Editing a helical minibinder against SlyX

The target was Protein SlyX from Planctomycetia.

Target sequence: MTPSDPPTDARRLTDLEERLTHLQHLLDQLNAVVLGQARQVERLERELANYVTAVERLAQSGLGEDLPHEKPPHY

Starting binder sequence: SSELRDLVEEAQERPADGKEMIQEMLEELRRAVRELLERIRRGGGSDDDEEAAAEAEEAVRKAARKILEINRQMVRDLQRILRRIRDLDS

Predicted structure:
């Protein structure tokens, strides 16, 4: 019967091991979240760089008047 | 154009410091949890071990909250910069 055995070493050890193994899993998941955060920031930074490039390209076209590209219309 | 360059530099300077600090914190927590689990498997189970497990659980929860808060802040900052760029273009 369990009431005369708290803390029973076997039951306490099982509980602690399960809790700590769960923490190992959570720490692995948090590491994955940190990696996902870095990728999200990198994506936003790339969108920023693309936008800056596009704006600089348009400013050159409006001032320098490059030849219009020859994309014929598709039917 | 110099305003756009300043915004890009600002965005690039921020993420490195927060990411490295978080990775060091997670490594320290992983080591602490592993050492405690190893002690439990070798015959632990004292009241000190119970307290250490509870402290580790609290530390991991605090780390999770901090990681989520930092992510929201970094995303909001970059989105604000992108909105300002779009407003300059209009």
């Amino acid at each position: 019967m369990t009431p005369s055995d708290p803390p029973t070493d076997a039951r306490r050890l099982t509980d602690l091991e399960e809790r700590l193994t769960h923490l190992q899993h959570l720490l692995d998941q948090l590491n994955a979240v940190v990696l996902g955060q870095a990728r999200q920031v990198e994506r936003l930074e790339r969108e920023l760089a693309n936008y800056v490039t596009a704006v600089e390209r348009l400013a050159q076209s409006g001032l320098g008047e490059d030849l219009p590209h020859e994309k014929p219309p598709h039917y | 154009s110099s305003e756009l360059r300043d915004l890009v530099e600002e965005a690039q300077e921020r993420p490195a410091d927060g990411k490295e600090m978080i990775q060091e914190m997670l490594e320290e927590l992983r080591r602490a949890v592993r050492e405690l689990l190893e002690r439990i498997r070798r015959g632990g189970g004292s009241d000190d071990d119970e307290e250490a497990a509870a402290e580790a659980e609290e530390a991991v929860r605090k780390a999770a909250r901090k990681i989520l808060e930092i992510n929201r802040q970094m995303v909001r900052d970059l989105q604000r910069i992108l909105r300002r760029i779009r407003d300059l273009d209009s």

Every structure here was computed rather than measured, and each verdict on binding is a prediction based on a modelled interface score.

The first design made L36I and I40Y in the binder's first helix, where Leu36 touched target Leu20 and Ile40 touched target Leu16. It was far inferior to the starting design by the score. No reliable bound structure emerged. A bulky tyrosine may have crowded these leucines, though the edit at 36 could also have been responsible.

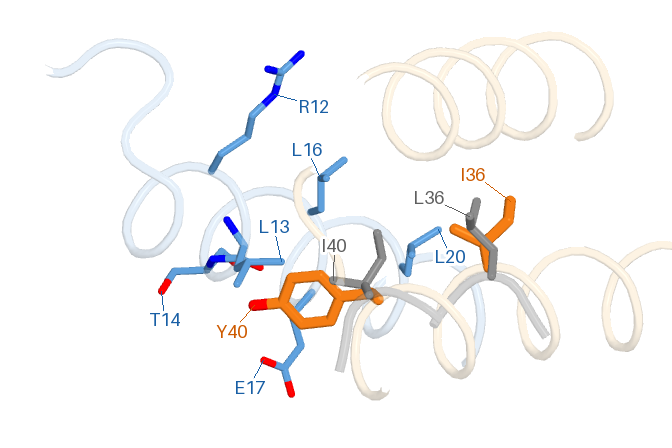
I40Y and L36I laid onto the earlier pose near target Leu16 and Leu20, with old side chains gray, new ones orange and target residues blue. The close-ups each come from a single predicted structure, whose polar contacts are dashed; the text counts only contacts that most of the models share.

The next design paired L37M with I67R. Binder Leu37 lay against target Glu17 and Leu20, while Ile67, in the second helix, met target Leu30 and Val34 and made a backbone hydrogen bond to Gln37. By the score, the pair was far inferior, and the binder could not be placed with confidence. Putting arginine's charge against two nonpolar residues was a plausible cause.

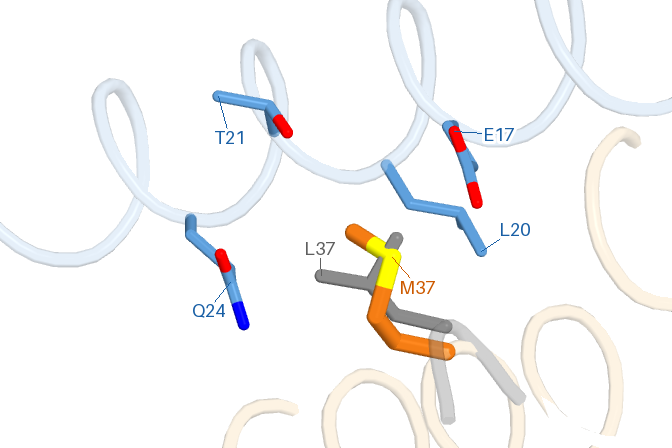
L37M beside target Glu17, Leu20, Thr21 and Gln24.

S46V and L82I altered opposite ends of the second helix. Binder Ser46 only grazed target Arg12, and Leu82 touched target Leu48. This design was superior by the score and became the incumbent. Val46 rested against target Arg12 and Leu13, and Ile82 reached Leu44, Glu47, Leu48 and Tyr51. Binder Lys19 also gained a salt bridge to target Glu45. Both edits probably buried more nonpolar surface, but their contributions could not be separated.

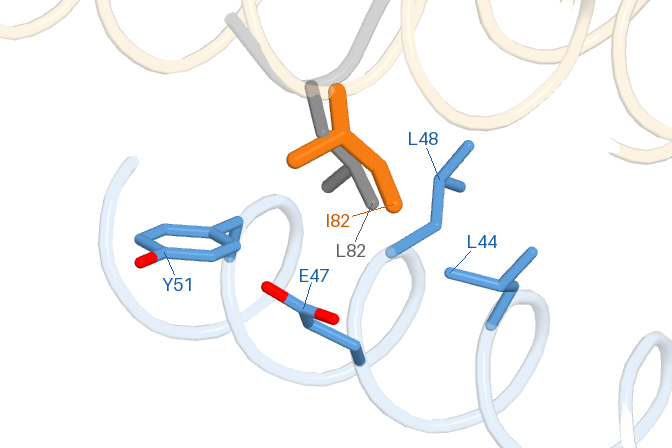
L82I among target Leu44, Glu47, Leu48 and Tyr51, with the old binder laid onto the new pose.

E50K and N71Q followed. Binder Glu50 formed a salt bridge with target Arg12 and touched Leu16, while Asn71 contacted target Gln37 and hydrogen-bonded to Gln40. The score rated the result far inferior to the incumbent. No dependable pose was found. Lysine would have turned attraction to Arg12 into repulsion, a likely cause that left the effect of glutamine unknown.

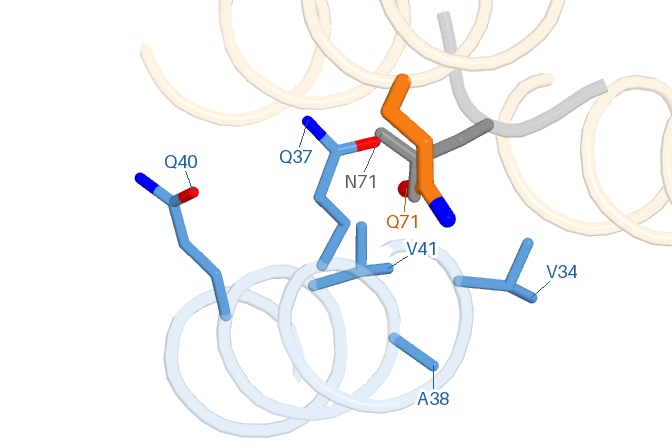
N71Q near target Gln37, Gln40 and Val41.

Another design combined R30Y with N71H. In the first helix, binder Arg30 touched target Leu27 and Asn31 and formed a salt bridge with Asp28; Asn71 had its contacts with target Gln37 and Gln40. The combination proved superior by the score, and both edits were carried forward. Tyr30 kept the same neighbours, hydrogen-bonding to Asp28 and to the backbone of Leu27 and Asp28. His71 retained the bond to Gln40 and now lay against both glutamines. Rings bearing polar groups may have suited these partly polar sites by supplying both surface and hydrogen bonds.

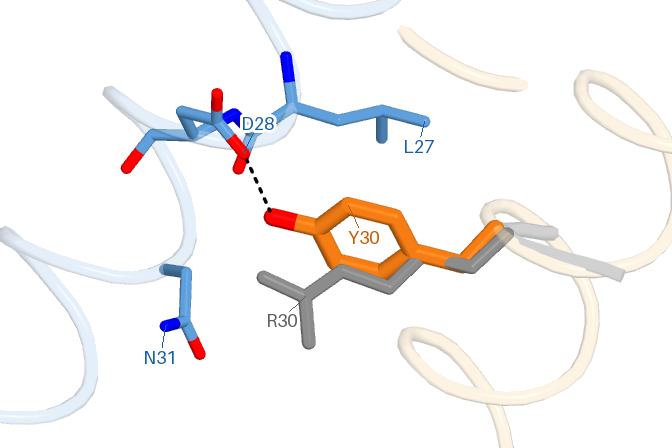
R30Y beside target Leu27, Asp28 and Asn31.

K19Y, A53D and L78F came together. Binder Lys19, in the first helix, had its salt bridge to target Glu45. In the second, Ala53 touched target Leu20, and Leu78 touched Leu44 and Glu45. This design came out far inferior by the score. Tyr19 exchanged the bridge for contacts with target Val34, Gln37, Ala38 and Val41. Asp53 paired with target Arg19 but also sat against Leu16 and Leu20, where burying a charge could have been costly. Phe78 spread to target Val41 and Leu48, while binder Ile82 lost Leu44 and Glu47.

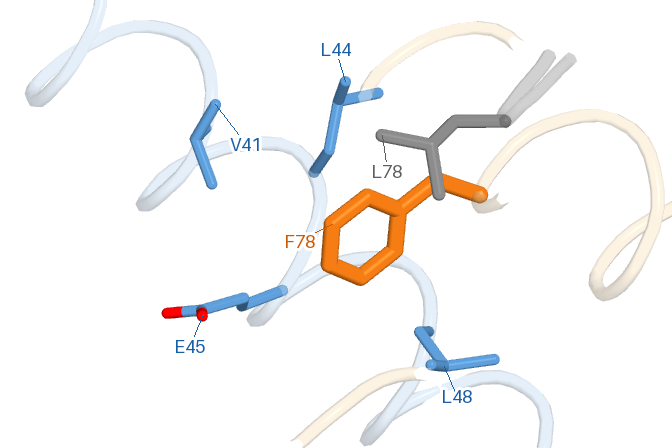
L78F among target Val41, Leu44, Glu45 and Leu48.

K19Y was then paired with E57W. Besides binder Lys19's link to target Glu45, this involved Glu57 in the second helix, which formed a salt bridge with target Arg19 and touched Leu23. The design was inferior by the score. Tyr19 found the same four neighbours as before, and Trp57 met target His22, Leu23 and Leu26. The added aromatic surface apparently did not make up for two lost salt bridges.

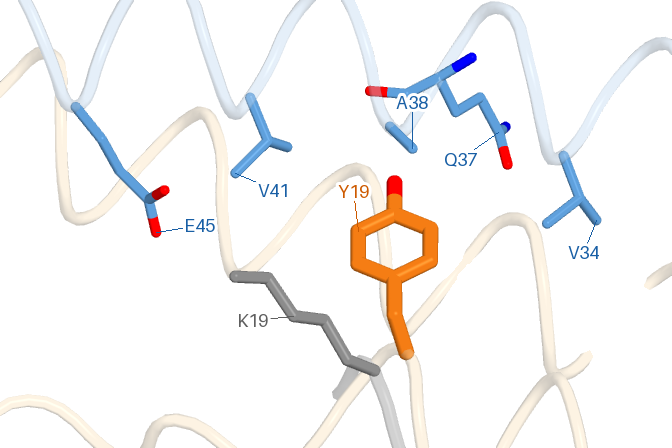
K19Y near target Val34, Gln37, Ala38, Val41 and Glu45.

The next edits were V8L, Y30H and A64F. Binder Val8 touched target Val52, Tyr30 hydrogen-bonded around target Leu27 and Asp28, and Ala64, midway along the second helix, faced target Leu30. The score placed this design as inferior. Leu8 and Phe64 found no new partners despite their size. His30 kept Leu27 and bonded to target Asn31 but no longer engaged Asp28, which may have contributed.

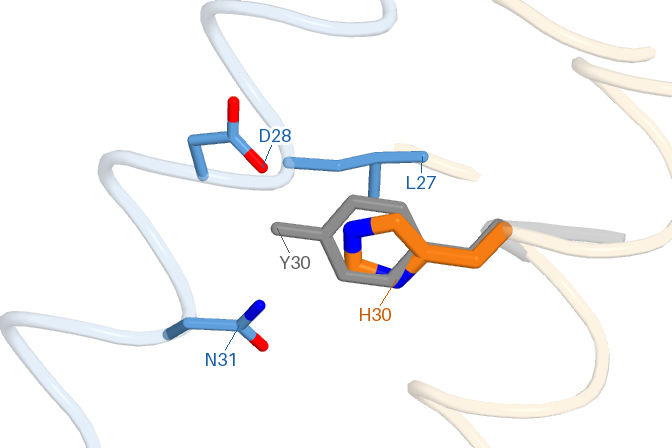
Y30H beside target Leu27, Asp28 and Asn31.

Y30W, E57M and A64W revisited binder Tyr30 at target Leu27, Asp28 and Asn31, Glu57 at Arg19 and Leu23, and Ala64 at Leu30. Together they were inferior by the score. Trp64 covered target Leu26, Gln29, Leu30 and Val33, but Trp30 kept only Leu27, and Met57 traded the salt bridge for His22 and Leu26. Binder Arg41 also lost its bridge to target Glu17. Again, extra nonpolar contact seemed a poor exchange for polar pairings.

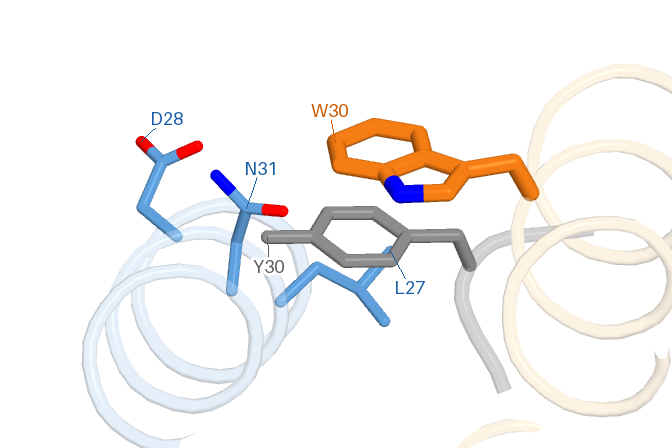
Y30W beside target Leu27, Asp28 and Asn31.

R83E and R86K lay near the binder's C terminus, where Arg83 had no consistent partner and Arg86 leaned on target Tyr51. This design was about level with the incumbent by the score and was not kept. Glu83 stayed clear of the target, and Lys86 still met Tyr51, presumably because lysine offered a similar long, positively charged side chain.

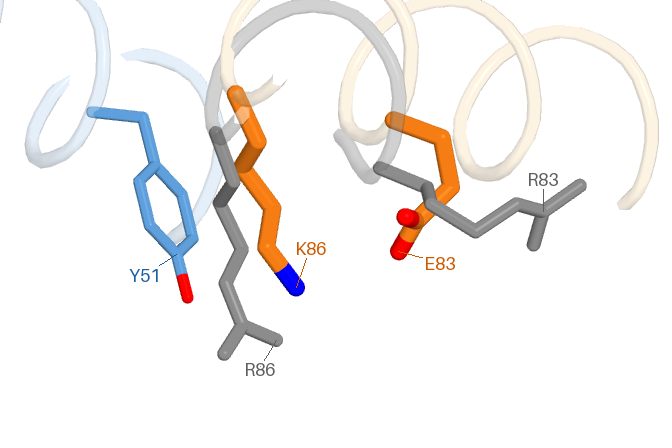
R86K and R83E, with target Tyr51.

I40V and D47F flanked the loop between the binder's helices. Ile40 touched target Leu16 and Leu20, and Asp47 formed a salt bridge with target Arg12. The score was essentially unchanged, so the incumbent stayed. Val40 retained both leucines and added Glu17, while Phe47 lay against Arg12. This salt bridge appeared replaceable, perhaps because an aromatic ring can also interact favorably with arginine.

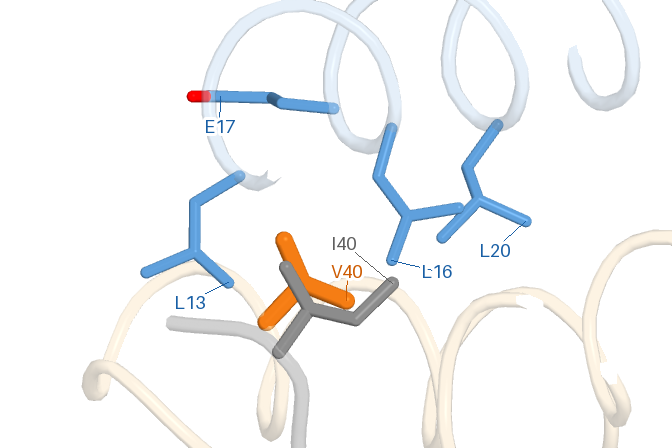
I40V near target Leu13, Leu16, Glu17 and Leu20.

The following design made L29P, A53V and L78F. Binder Leu29 touched target Leu27, Ala53 touched Leu20, and Leu78 touched Leu44 and Glu45. It was inferior by the score. Pro29 still met Leu27, Val53 added target Leu16 and Arg19, and Phe78 added Leu48 as binder Ile81 lost it. Proline lacks the backbone hydrogen that a helix needs and may have strained the first helix, though Phe78 might also have crowded its neighbours.

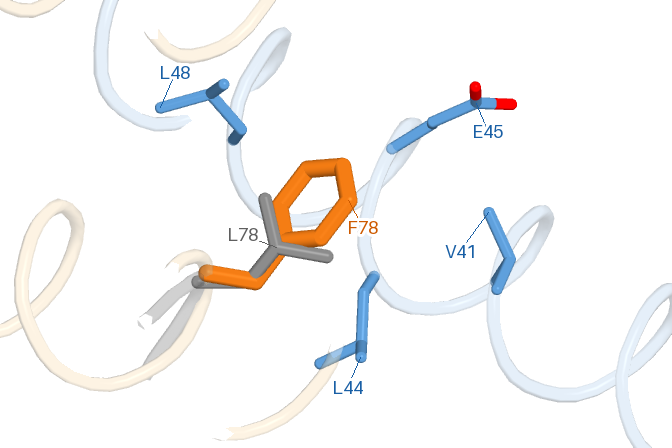
L78F near target Val41, Leu44, Glu45 and Leu48.

Y30L, E50W and Q79V replaced three binder residues with polar groups. Tyr30 hydrogen-bonded around target Leu27 and Asp28, Glu50 paired with Arg12 and touched Leu16, and Gln79 touched Leu44. By the score, this was a far inferior design. Leu30 of the binder kept only target Leu27, Trp50 lay along target Asp15, Leu16 and Arg19, and Val79 scarcely reached Leu44. Both designs that removed Glu50 had fared badly, suggesting that its charge mattered, although neither isolated it.

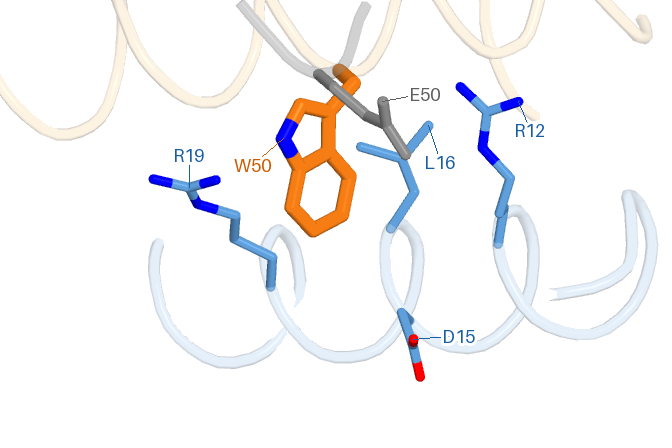
E50W near target Arg12, Asp15, Leu16 and Arg19.

P15V, L29G and L37R all fell in the first helix. Binder Pro15 just brushed target Glu45, Leu29 touched Leu27, and Leu37 touched Glu17 and Leu20. The score judged this design superior, making it the incumbent. Val15 met target Val41 and Glu45, while Arg37 kept Leu20 and hydrogen-bonded to Gln24. Arginine's long stem could cover a leucine while its tip reached a polar partner, and removing a proline may have eased the helix. These gains perhaps outweighed Gly29's faint contact with Leu27 and the loss of binder Lys19's salt bridge.

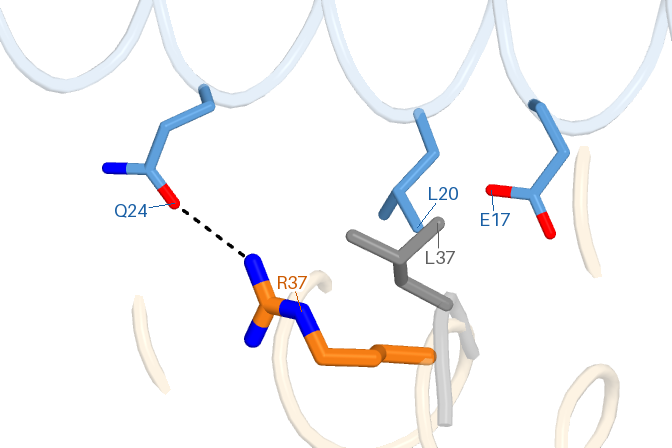
L37R beside target Glu17, Leu20 and Gln24.

Next came V15T, I22M and I85F. Binder Val15 touched target Val41 and Glu45, Ile22 touched Val34, and Ile85, late in the second helix, touched Leu48 and Tyr51. The result was inferior by the score. Thr15 met target Val41 and Glu42, Phe85 added Val52, and Met22 only skimmed Val34 and Gln37. Looser packing at Val34 may have been a cause, as may binder His71's reduced contact with target Gln40.

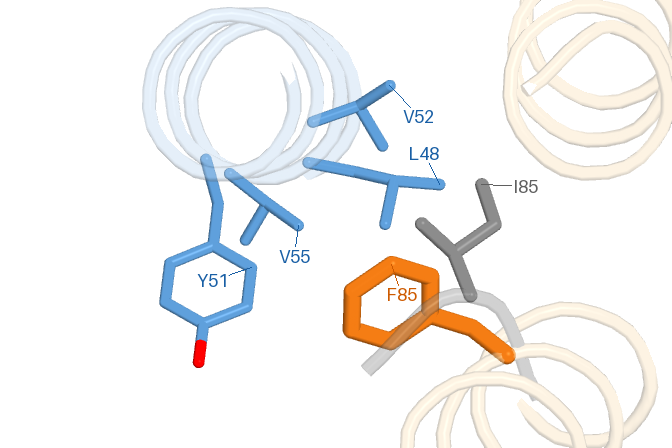
I85F among target Leu48, Tyr51, Val52 and Val55.

L7A and E28R changed two residues in the binder's first helix that had no regular target contact. The score showed no real difference, and the incumbent remained. Neither new side chain engaged the target, which probably explained the tolerance.

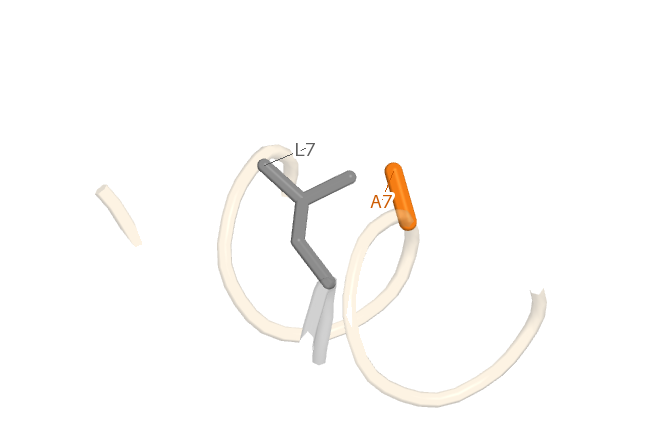
L7A, with no target residue close enough to be drawn.

H71F and D89L followed. Binder His71 lay against target Gln37 and Gln40 and hydrogen-bonded to the latter, while Asp89, almost at the chain's end, touched target Leu58. This design ranked as inferior by the score. Phe71 met target Val34, Gln37, Ala38 and Val41, and Leu89 moved to Tyr51. Phenylalanine supplied a ring but could not bond to Gln40, a possible reason for the decline.

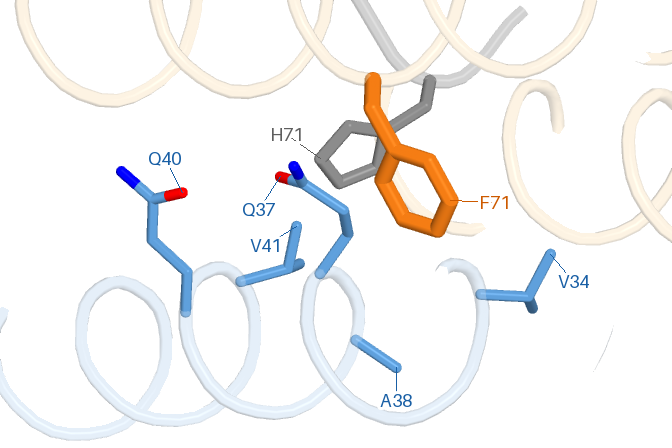
H71F among target Val34, Gln37, Ala38, Gln40 and Val41.

Y30Q and H71V replaced binder Tyr30, which by now touched only target Leu27, and His71, with its hold on target Gln37 and Gln40. The score found the pair far inferior. Gln30 hardly reached Leu27, and Val71 had no lasting partner. Binder Ile67 also lost target Val34, and Arg37 lost its bond to Gln24. Removing both rings seemed to loosen the middle of the interface.

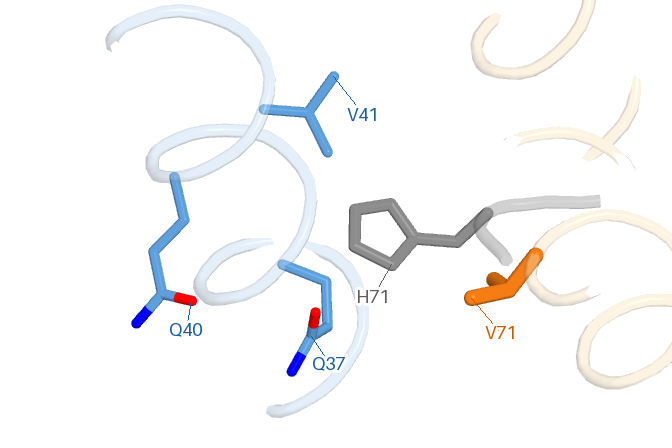
H71V near target Gln37, Gln40 and Val41.

H71V was also combined with R86K, changing binder His71 at target Gln37 and Gln40 and Arg86 at target Tyr51. This design was far inferior by the score. Lys86 kept Tyr51 and gained a salt bridge to Glu47, but Val71 touched only Gln37, and binder Ile67 again lost target Val34. Since R86K had been tolerated earlier, the likely cause was valine, too short and nonpolar to engage Gln40.

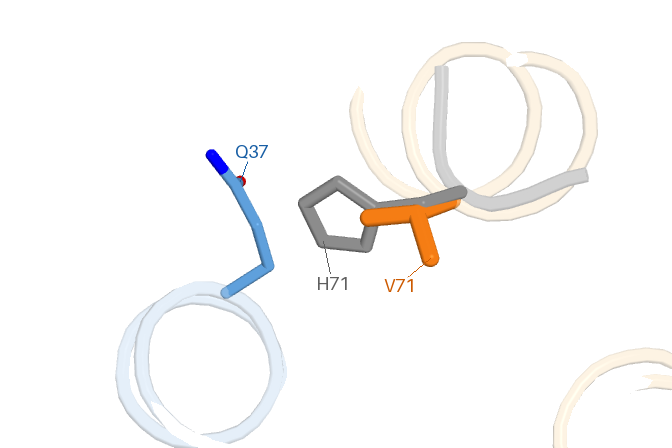
H71V beside target Gln37, with the old binder laid onto the new pose.

The best design overall carried S46V, L82I, R30Y, N71H, P15V, L29G and L37R. It was far superior to the start by the score, and its interface was predicted with confidence.

Final binder sequence: SSELRDLVEEAQERVADGKEMIQEMLEEGYRAVRELRERIRRGGGVDDDEEAAAEAEEAVRKAARKILEIHRQMVRDLQRIIRRIRDLDS

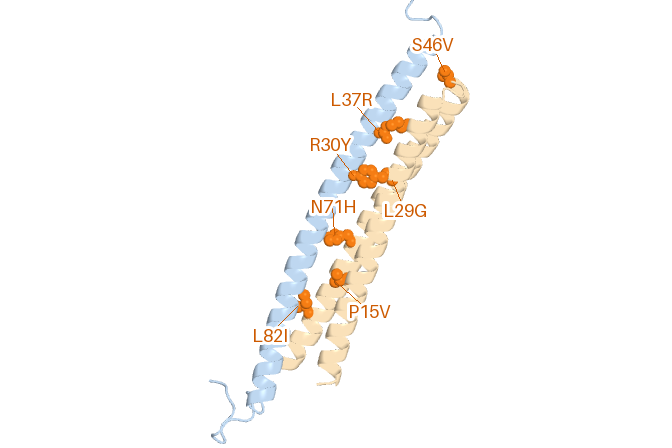
The whole final complex, with the target pale blue, the binder pale orange and side chains that differ from the start as orange spheres.

The predictions favored a binder that covered the target's long nonpolar stripe with modestly sized side chains. Binder Leu36, Val33 and Val60 covered target Leu20, Leu23 and Leu27, and Leu26, Ala64, Ile22 and Ile67 covered Leu30 and Val34. Further along, binder Val15, Met74, Val75, Leu78, Ile82 and Ile85 covered target Val41, Leu44, Leu48 and Tyr51, while Val46 sat at the opposite end by Arg12.

Along that stripe, the predictions favored matched polar partners: glutamates at binder 50 and 57 for target Arg12 and Arg19, arginine at 37 for Leu20 and Gln24, and tyrosine at 30 over Leu27. The best-supported preference was at binder 71, where histidine offered both a ring and a hydrogen bond to target Gln40. Binder positions 7, 28 and 83 appeared free to vary, and 47 and 86 tolerated the substitutes tried.

The predictions disfavored valine at binder 71, loss of the glutamates at 50 and 57, charges against the stripe at 53 or 67, proline at 29, and large aromatics at 19, 40, 64, 78 or 85. Most of these edits came with others, so each warning was an inference, but additional contacts alone did not reliably improve predicted binding.